Client: What surface does this minibinder cover on its target, Immunity protein 50 from Actinokineospora?

Consultant: It covers a patch of strands and neighboring loops, where aspartates lie among nonpolar side chains. All structures and outcomes here come from computation, so the verdicts reflect predicted interfaces rather than measured binding.

Client: The target sequence, possibly one domain of the protein, is: MEFVGIEPLGEIGQIDVVLDELGEVDLRNDGAVVGIRFLARARALSVVVDFSIRGRAVSLEFADAEVIRAEPDLPMTVDPIHGHALLVGLRAWTAPGGRRGCTVDTTMMSIDLYPTRVIATVDQGTGVSPGWPSPR

The starting binder is: PLPPYVVFVYKGFAYLKRRPYFEGAPPGAQVFEGETQLEVLEKALREVENPNQRFLIEKFIRYARR

In silico complex, binder last:
Amino acid sequence: MEFVGIEPLGEIGQIDVVLDELGEVDLRNDGAVVGIRFLARARALSVVVDFSIRGRAVSLEFADAEVIRAEPDLPMTVDPIHGHALLVGLRAWTAPGGRRGCTVDTTMMSIDLYPTRVIATVDQGTGVSPGWPSPR
Amino acid sequence: PLPPYVVFVYKGFAYLKRRPYFEGAPPGAQVFEGETQLEVLEKALREVENPNQRFLIEKFIRYARR
């Protein structure tokens, strides 16, 4: 598993990440989860978690992934004060046999997957997708 | 000195904040404070009855024990 634009995720679990472009960021306390996307590409699935942090768009893409579990919160709720979801935590782990996986845990859903790459991008969504809110 | 961690519950949701990020809880929220993330989450879990609030608190606990 390769990490691009972000320092490797730890096995204990974390709410902070270190981004090449922004340094250390607290994704739970200073960020908001604005969306989770499942993207089909040719022969691969990507899962993208979209954050808004102090007006910046930050996306974590778990690329070329095998999704093992995607469990929505039932009912799925959002922050009644701010209208977005929150990160609960992130971690990487090692399965029996040495395969590297990740858990993404949010107040919308919990996802376990085997990505080949984890890619962080900052402000790449400024092209205004019809389904993409502008963070403010 | 104020406790460094706050949990509050409001309208079926639960929040875990570090003190610098806590800007107050809205009217009608139930608020808990503590010296560690695990302490304040467990304090809240003992008193919160709403199933979704309890579920969210339990999710936060998974990342507070490590």

The first candidate is Y15F+P26M+R62Y. How does it fare?

Consultant: The predicted effect is negative, so the starting design stays. In the binder's second strand, Tyr15 hydrogen-bonds to target Asp79. Binder loop residue Pro26 rests against target Ile81, and Arg62, in the second helix, forms a salt bridge with target Asp105. The candidate cannot be placed reliably on the target. Losing the hydroxyl and the positive charge may matter, but the substitutions cannot be judged separately.

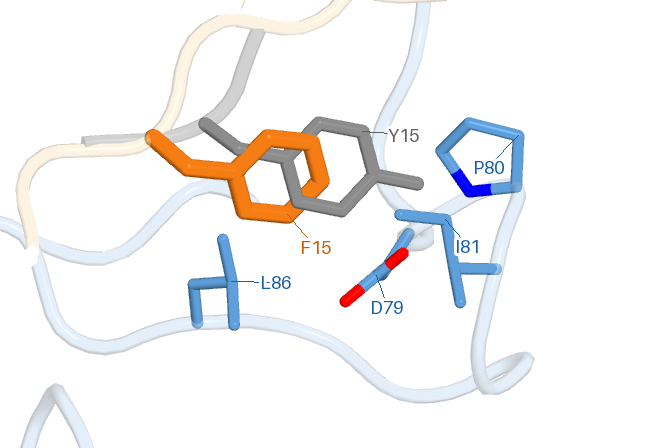
Y15F is shown near target Asp79, Pro80 and Ile81, with the old side chain gray, the new one orange and target residues blue. The close-ups each come from a single predicted structure, whose polar contacts are dashed; the text goes by what most predictions agree on, which may be fewer bonds.

Client: What about F13L alone, in the second strand?

Consultant: It is computed to be strongly unfavorable. Binder Phe13 nestles among target Thr77, Val78, Asp79, Pro80, Leu86 and Thr107, whereas leucine yields no dependable binding arrangement. Being hydrophobic is apparently insufficient here, and the broad, flat ring probably fills the site better.

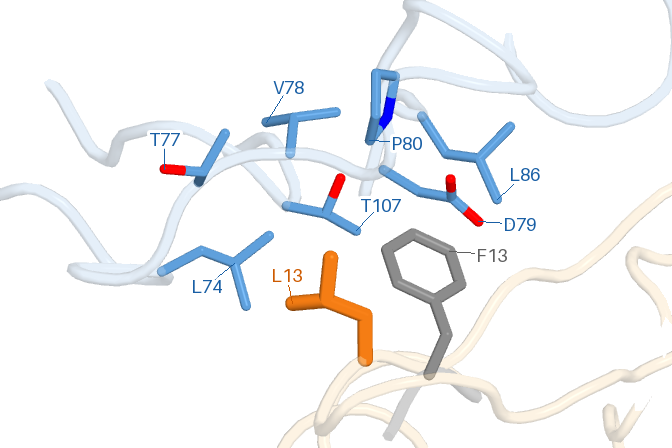
F13L is shown among target Thr77, Val78, Pro80, Leu86 and Thr107.

Client: How does L16M+L56V compare?

Consultant: Its predicted effect is negative. Binder Leu16, in the second strand, only grazes target Arg28 and Asn29, while Leu56, in the second helix, leans on target Thr107. The new contacts are uncertain. Valine is shorter and less suited to helices, which could contribute, though methionine may share the blame.

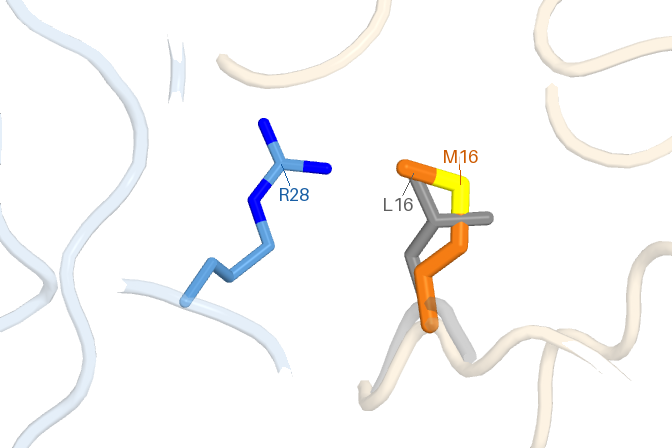
L16M is shown near target Arg28, with the candidate overlaid on the earlier design's pose.

Client: And F55Y+R66K, toward the binder's C-terminus?

Consultant: That pair is computed to be unfavorable. The binder's helical Phe55 lies against target Asp73, and its terminal Arg66 against target Ile12. The substitutions preserve an aromatic ring and a positive charge, yet no trustworthy placement emerges. The contacts do not explain why.

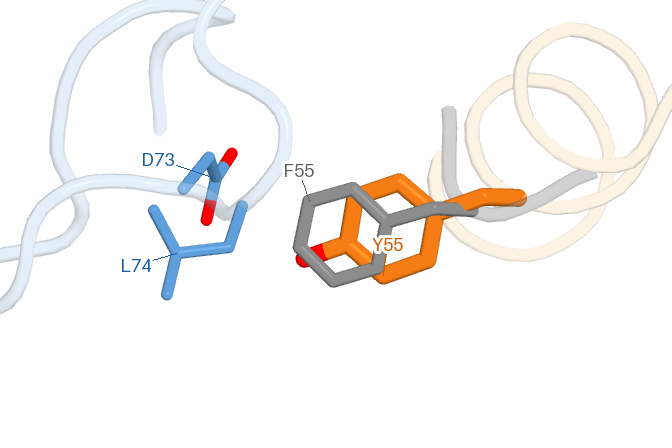
F55Y is shown beside target Asp73 and Leu74.

Client: What happens with Y15H+K59N?

Consultant: The predicted effect is strongly negative, and the binder's position is unresolved. Binder Lys59, in the second helix, forms salt bridges with target Asp73 and Asp105, touches Val88 and hydrogen-bonds to the Thr106 backbone. Short, neutral asparagine is unlikely to do all that. Histidine at binder position 15 may also fall short of target Asp79.

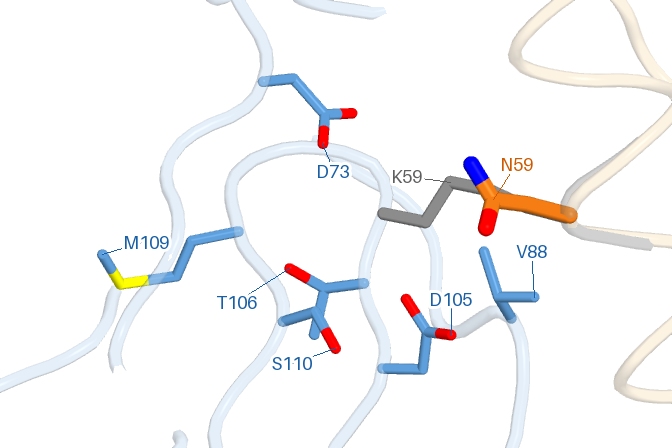
K59N is shown near target Asp73, Val88, Asp105 and Thr106, with the candidate overlaid on the earlier design's pose.

Client: What does L16P do by itself?

Consultant: It is computed to be favorable and gives the best design so far. Binder Pro16 settles against target Arg28, which leucine only brushes. Binder Arg18 adds packing against target Asn29 to its backbone hydrogen bond there, although binder Lys59 loses its salt bridge to target Asp105. Proline often disrupts strands, but here its constrained backbone may help seat this stretch.

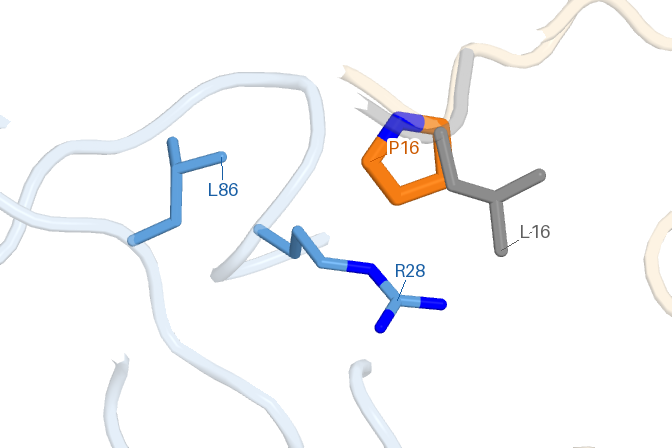
L16P is shown with target Arg28 and Leu86.

Client: Building on that design, what about Y15F+P16Q+Y21T?

Consultant: The predicted effect is large and negative, with no convincing arrangement of the complex. The binder gives up the Tyr15 hydroxyl that bonds to target Asp79, the proline against target Arg28, and the Tyr21 ring that reaches from a loop to target Asn29 and Asp30. Any of these losses could contribute.

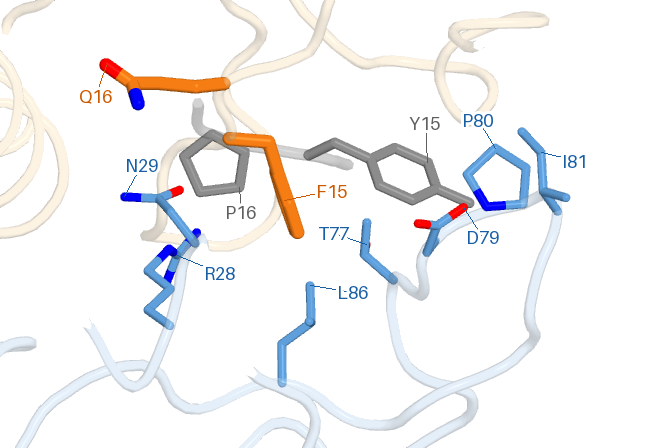
Y15F and P16Q are shown with target Arg28, Asn29, Asp79 and Ile81.

Client: How does F55D+K59V+Y63F fare, all in the second helix?

Consultant: It is computed to be unfavorable, and the binder shifts. Its Asp55 merely skims target Pro75, replacing the ring's contact with Asp73. Its Val59 touches target Leu74 and Val88 but lacks lysine's polar links. Its Phe63 stays against target Gly13, Val88 and Gly89 and reaches Gln14 and Ile15, but loses tyrosine's hydrogen bond to Asp105. Binder Arg66 also ends up near the like-charged target Arg91. Poorer charge matching is a plausible cause.

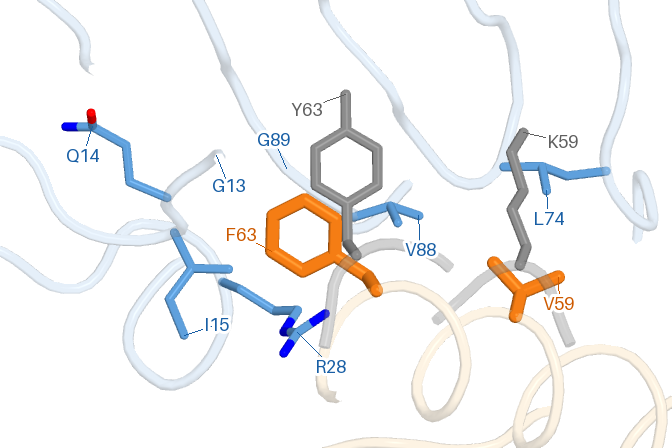
Y63F and K59V are shown with target Gly13, Leu74, Val88 and Gly89.

Client: And F60Y+Y63W, in the same helix?

Consultant: The predicted effect is positive, and both substitutions carry forward. Binder Trp63 retains tyrosine's contacts, including a hydrogen bond to target Asp105, and extends to Leu90, Arg91 and Thr103. Binder Tyr60 keeps target Arg28 and Val88 but drops Thr107, while binder Lys59 regains its salt bridge to Asp105. Tryptophan offers a larger ring that still donates a hydrogen bond, which may explain the gain, though neither substitution is isolated.

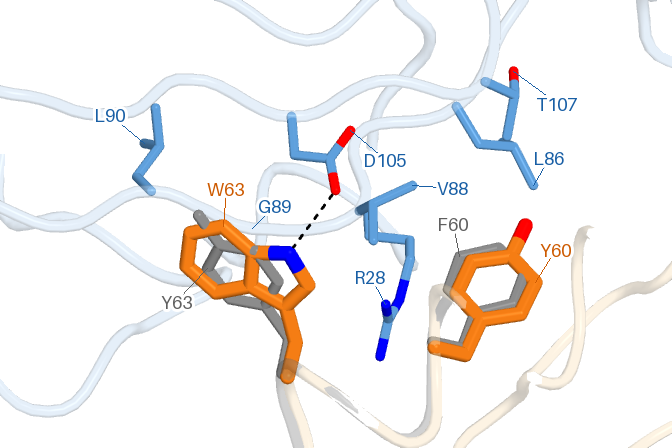
Y63W and F60Y are shown with target Arg28, Val88, Leu90 and Asp105.

Client: What comes of P16L+R18K, in the second strand?

Consultant: The predicted effect is roughly neutral, so the best design so far stands. Binder Leu16 now meets target Arg28 as proline does. Lys18 preserves arginine's contacts with target Asn29 and the salt bridge it now makes to Asp26, adding another to Asp16. Binder Asn52 also reaches target Pro75. Extra contacts need not improve a prediction, and the substitutions might offset each other.

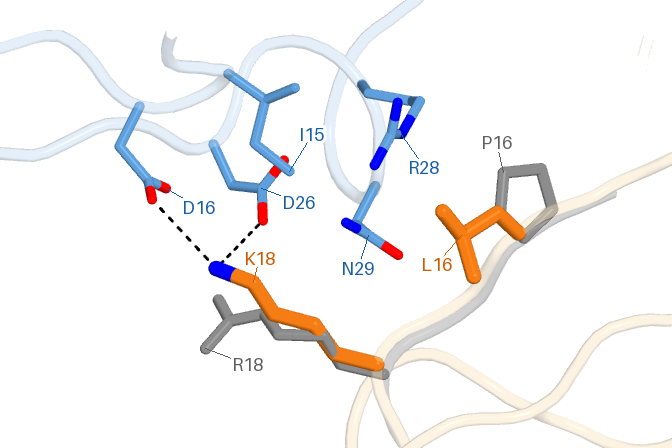
R18K and P16L are shown with target Asp16, Asp26, Arg28 and Asn29.

Client: What about K11Q+R18K+R66I?

Consultant: This candidate is computed to be favorable and becomes the best design so far. Binder Gln11, in a loop, touches target Pro80 just as lysine does, and Lys18 maintains the links to target Asp26 and Asn29. Binder Ile66 keeps target Ile12 and adds Gly13 and Arg91. A nonpolar side chain may sit more comfortably than arginine beside the positive Arg91, but the credit belongs to the whole set.

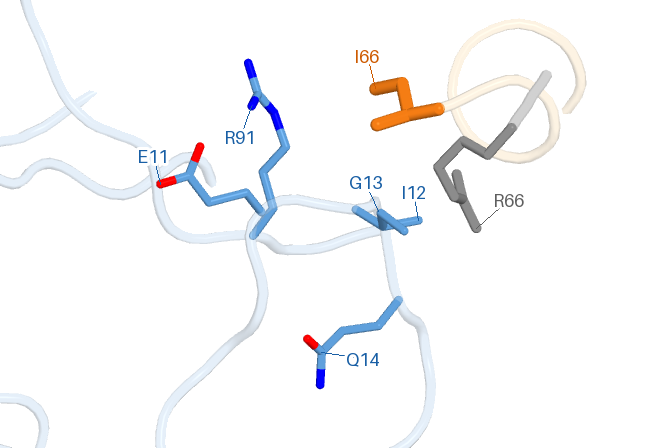
R66I is shown near target Ile12, Gly13 and Arg91.

Client: How does A14S, in the second strand, turn out?

Consultant: Its predicted effect is negative. Alanine and serine both make only glancing contact with target Leu86, so the interface offers no clear explanation. The added hydroxyl might suit the binder's own fold less well.

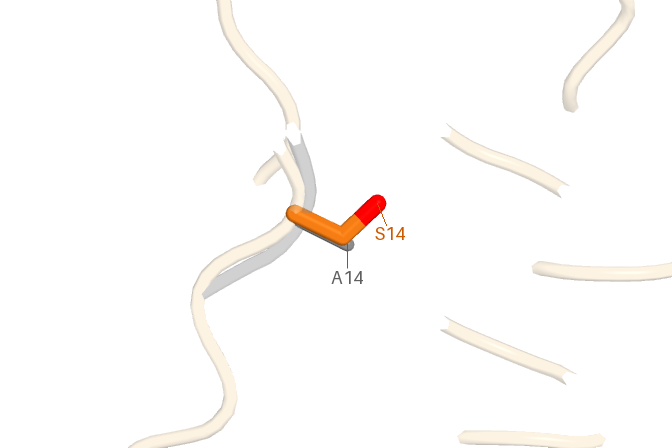
A14S is shown with no target residue close enough to be drawn.

Client: What is the result for Y21L+K59M?

Consultant: It is computed to be highly unfavorable, leaving the binding geometry in doubt. Methionine approaches lysine's length but cannot form salt bridges with target Asp73 and Asp105 or donate a hydrogen bond to Thr106. Leucine also removes the ring lying on target Asn29 and Asp30, so charge may be only part of the story.

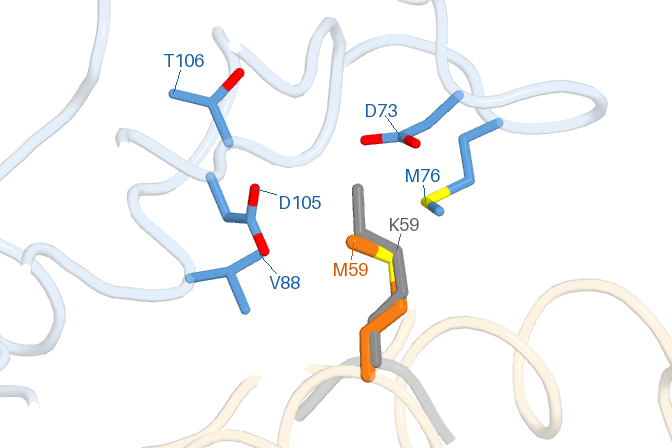
K59M is shown with target Asp73, Val88, Asp105 and Thr106.

Client: And F13V+Y15G+K59R?

Consultant: Here the predicted effect is strongly negative, and no new contacts can be trusted. The binder loses both second-strand rings that meet the target loop around Asp79, and glycine may loosen that strand. Arginine keeps the charge facing target Asp73 and Asp105, but its own suitability cannot be read from this combination.

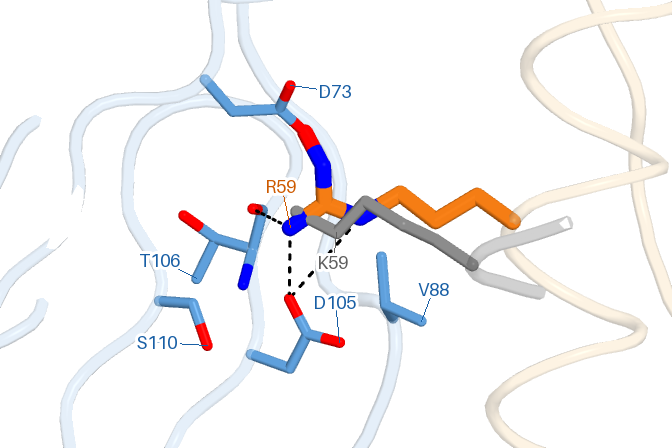
K59R is shown with target Asp73, Val88, Asp105 and Thr106.

Client: What does F55S do alone?

Consultant: It is computed to be unfavorable. Binder Phe55 rests on target Asp73, whereas serine finds no lasting partner. Binder Phe13 also loses touch with target Thr77, suggesting that the bulk at position 55 supports packing elsewhere.

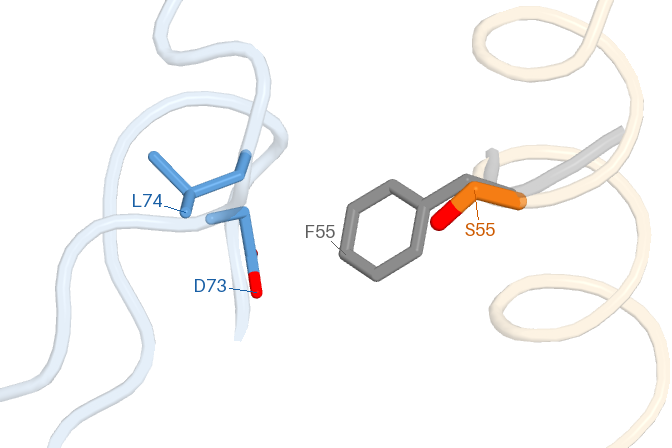
F55S is shown beside target Asp73 and Leu74.

Client: How about F13Y+W63L?

Consultant: The predicted effect is sharply negative, with no reliable fit to the target. An added hydroxyl at binder position 13 may crowd the target loop around Val78. Leucine at binder position 63 lacks both tryptophan's broad face and its hydrogen bond to target Asp105. Either or both could be responsible.

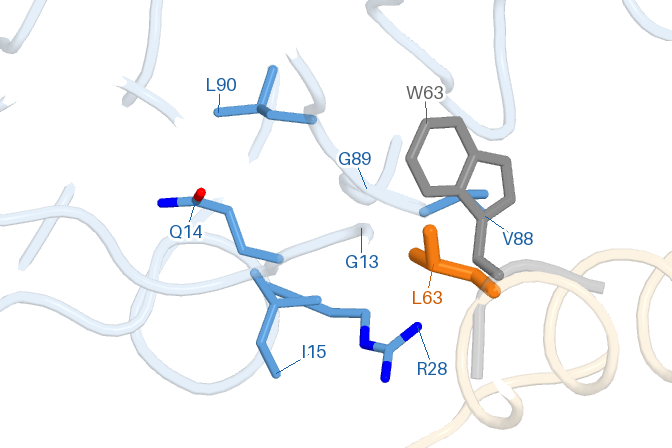
W63L is shown with target Gly13, Val88, Gly89 and Leu90.

Client: Which design is best overall?

Consultant: The one carrying K11Q+L16P+R18K+F60Y+Y63W+R66I. It is computed to be far more favorable than the start, with a confidently predicted interface. Its sequence is: PLPPYVVFVYQGFAYPKKRPYFEGAPPGAQVFEGETQLEVLEKALREVENPNQRFLIEKYIRWARI

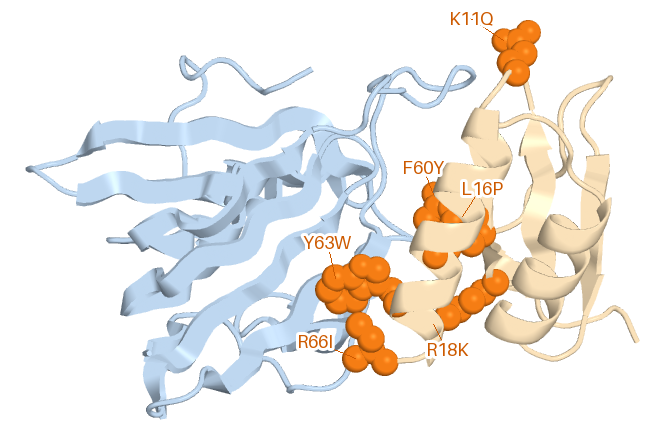
The final complex is shown with the target pale blue, the binder pale orange and side chains that differ from the start as orange spheres.

Client: So what does this target want from a binder?

Consultant: The predictions favor aromatic packing combined with polar partners for the target's aspartates. On the binder's second strand, that means Phe13 against the loop from Thr77 to Pro80, Tyr15 bonding to Asp79, and a positive side chain at position 18 near Asp26. Proline at 16 helps in the starting context, though its later advantage is less clear. In the following loop, Tyr21 covers target Asn29 and Asp30.

On the binder's second helix, they favor Phe55 against Asp73, Lys59 between Asp73 and Asp105, and Trp63, accompanied by Tyr60, across the target strands. A nonpolar Ile66 appears to suit the end near target Ile12 and Arg91.

The clearest things to avoid are leucine at binder position 13 and serine at 14 or 55, each unfavorable alone. Removing the Tyr15 hydroxyl, the Tyr21 ring, the Lys59 charge or the hydrogen-bond donor at 63 is also disfavored in the predictions, although that evidence comes only from combined substitutions.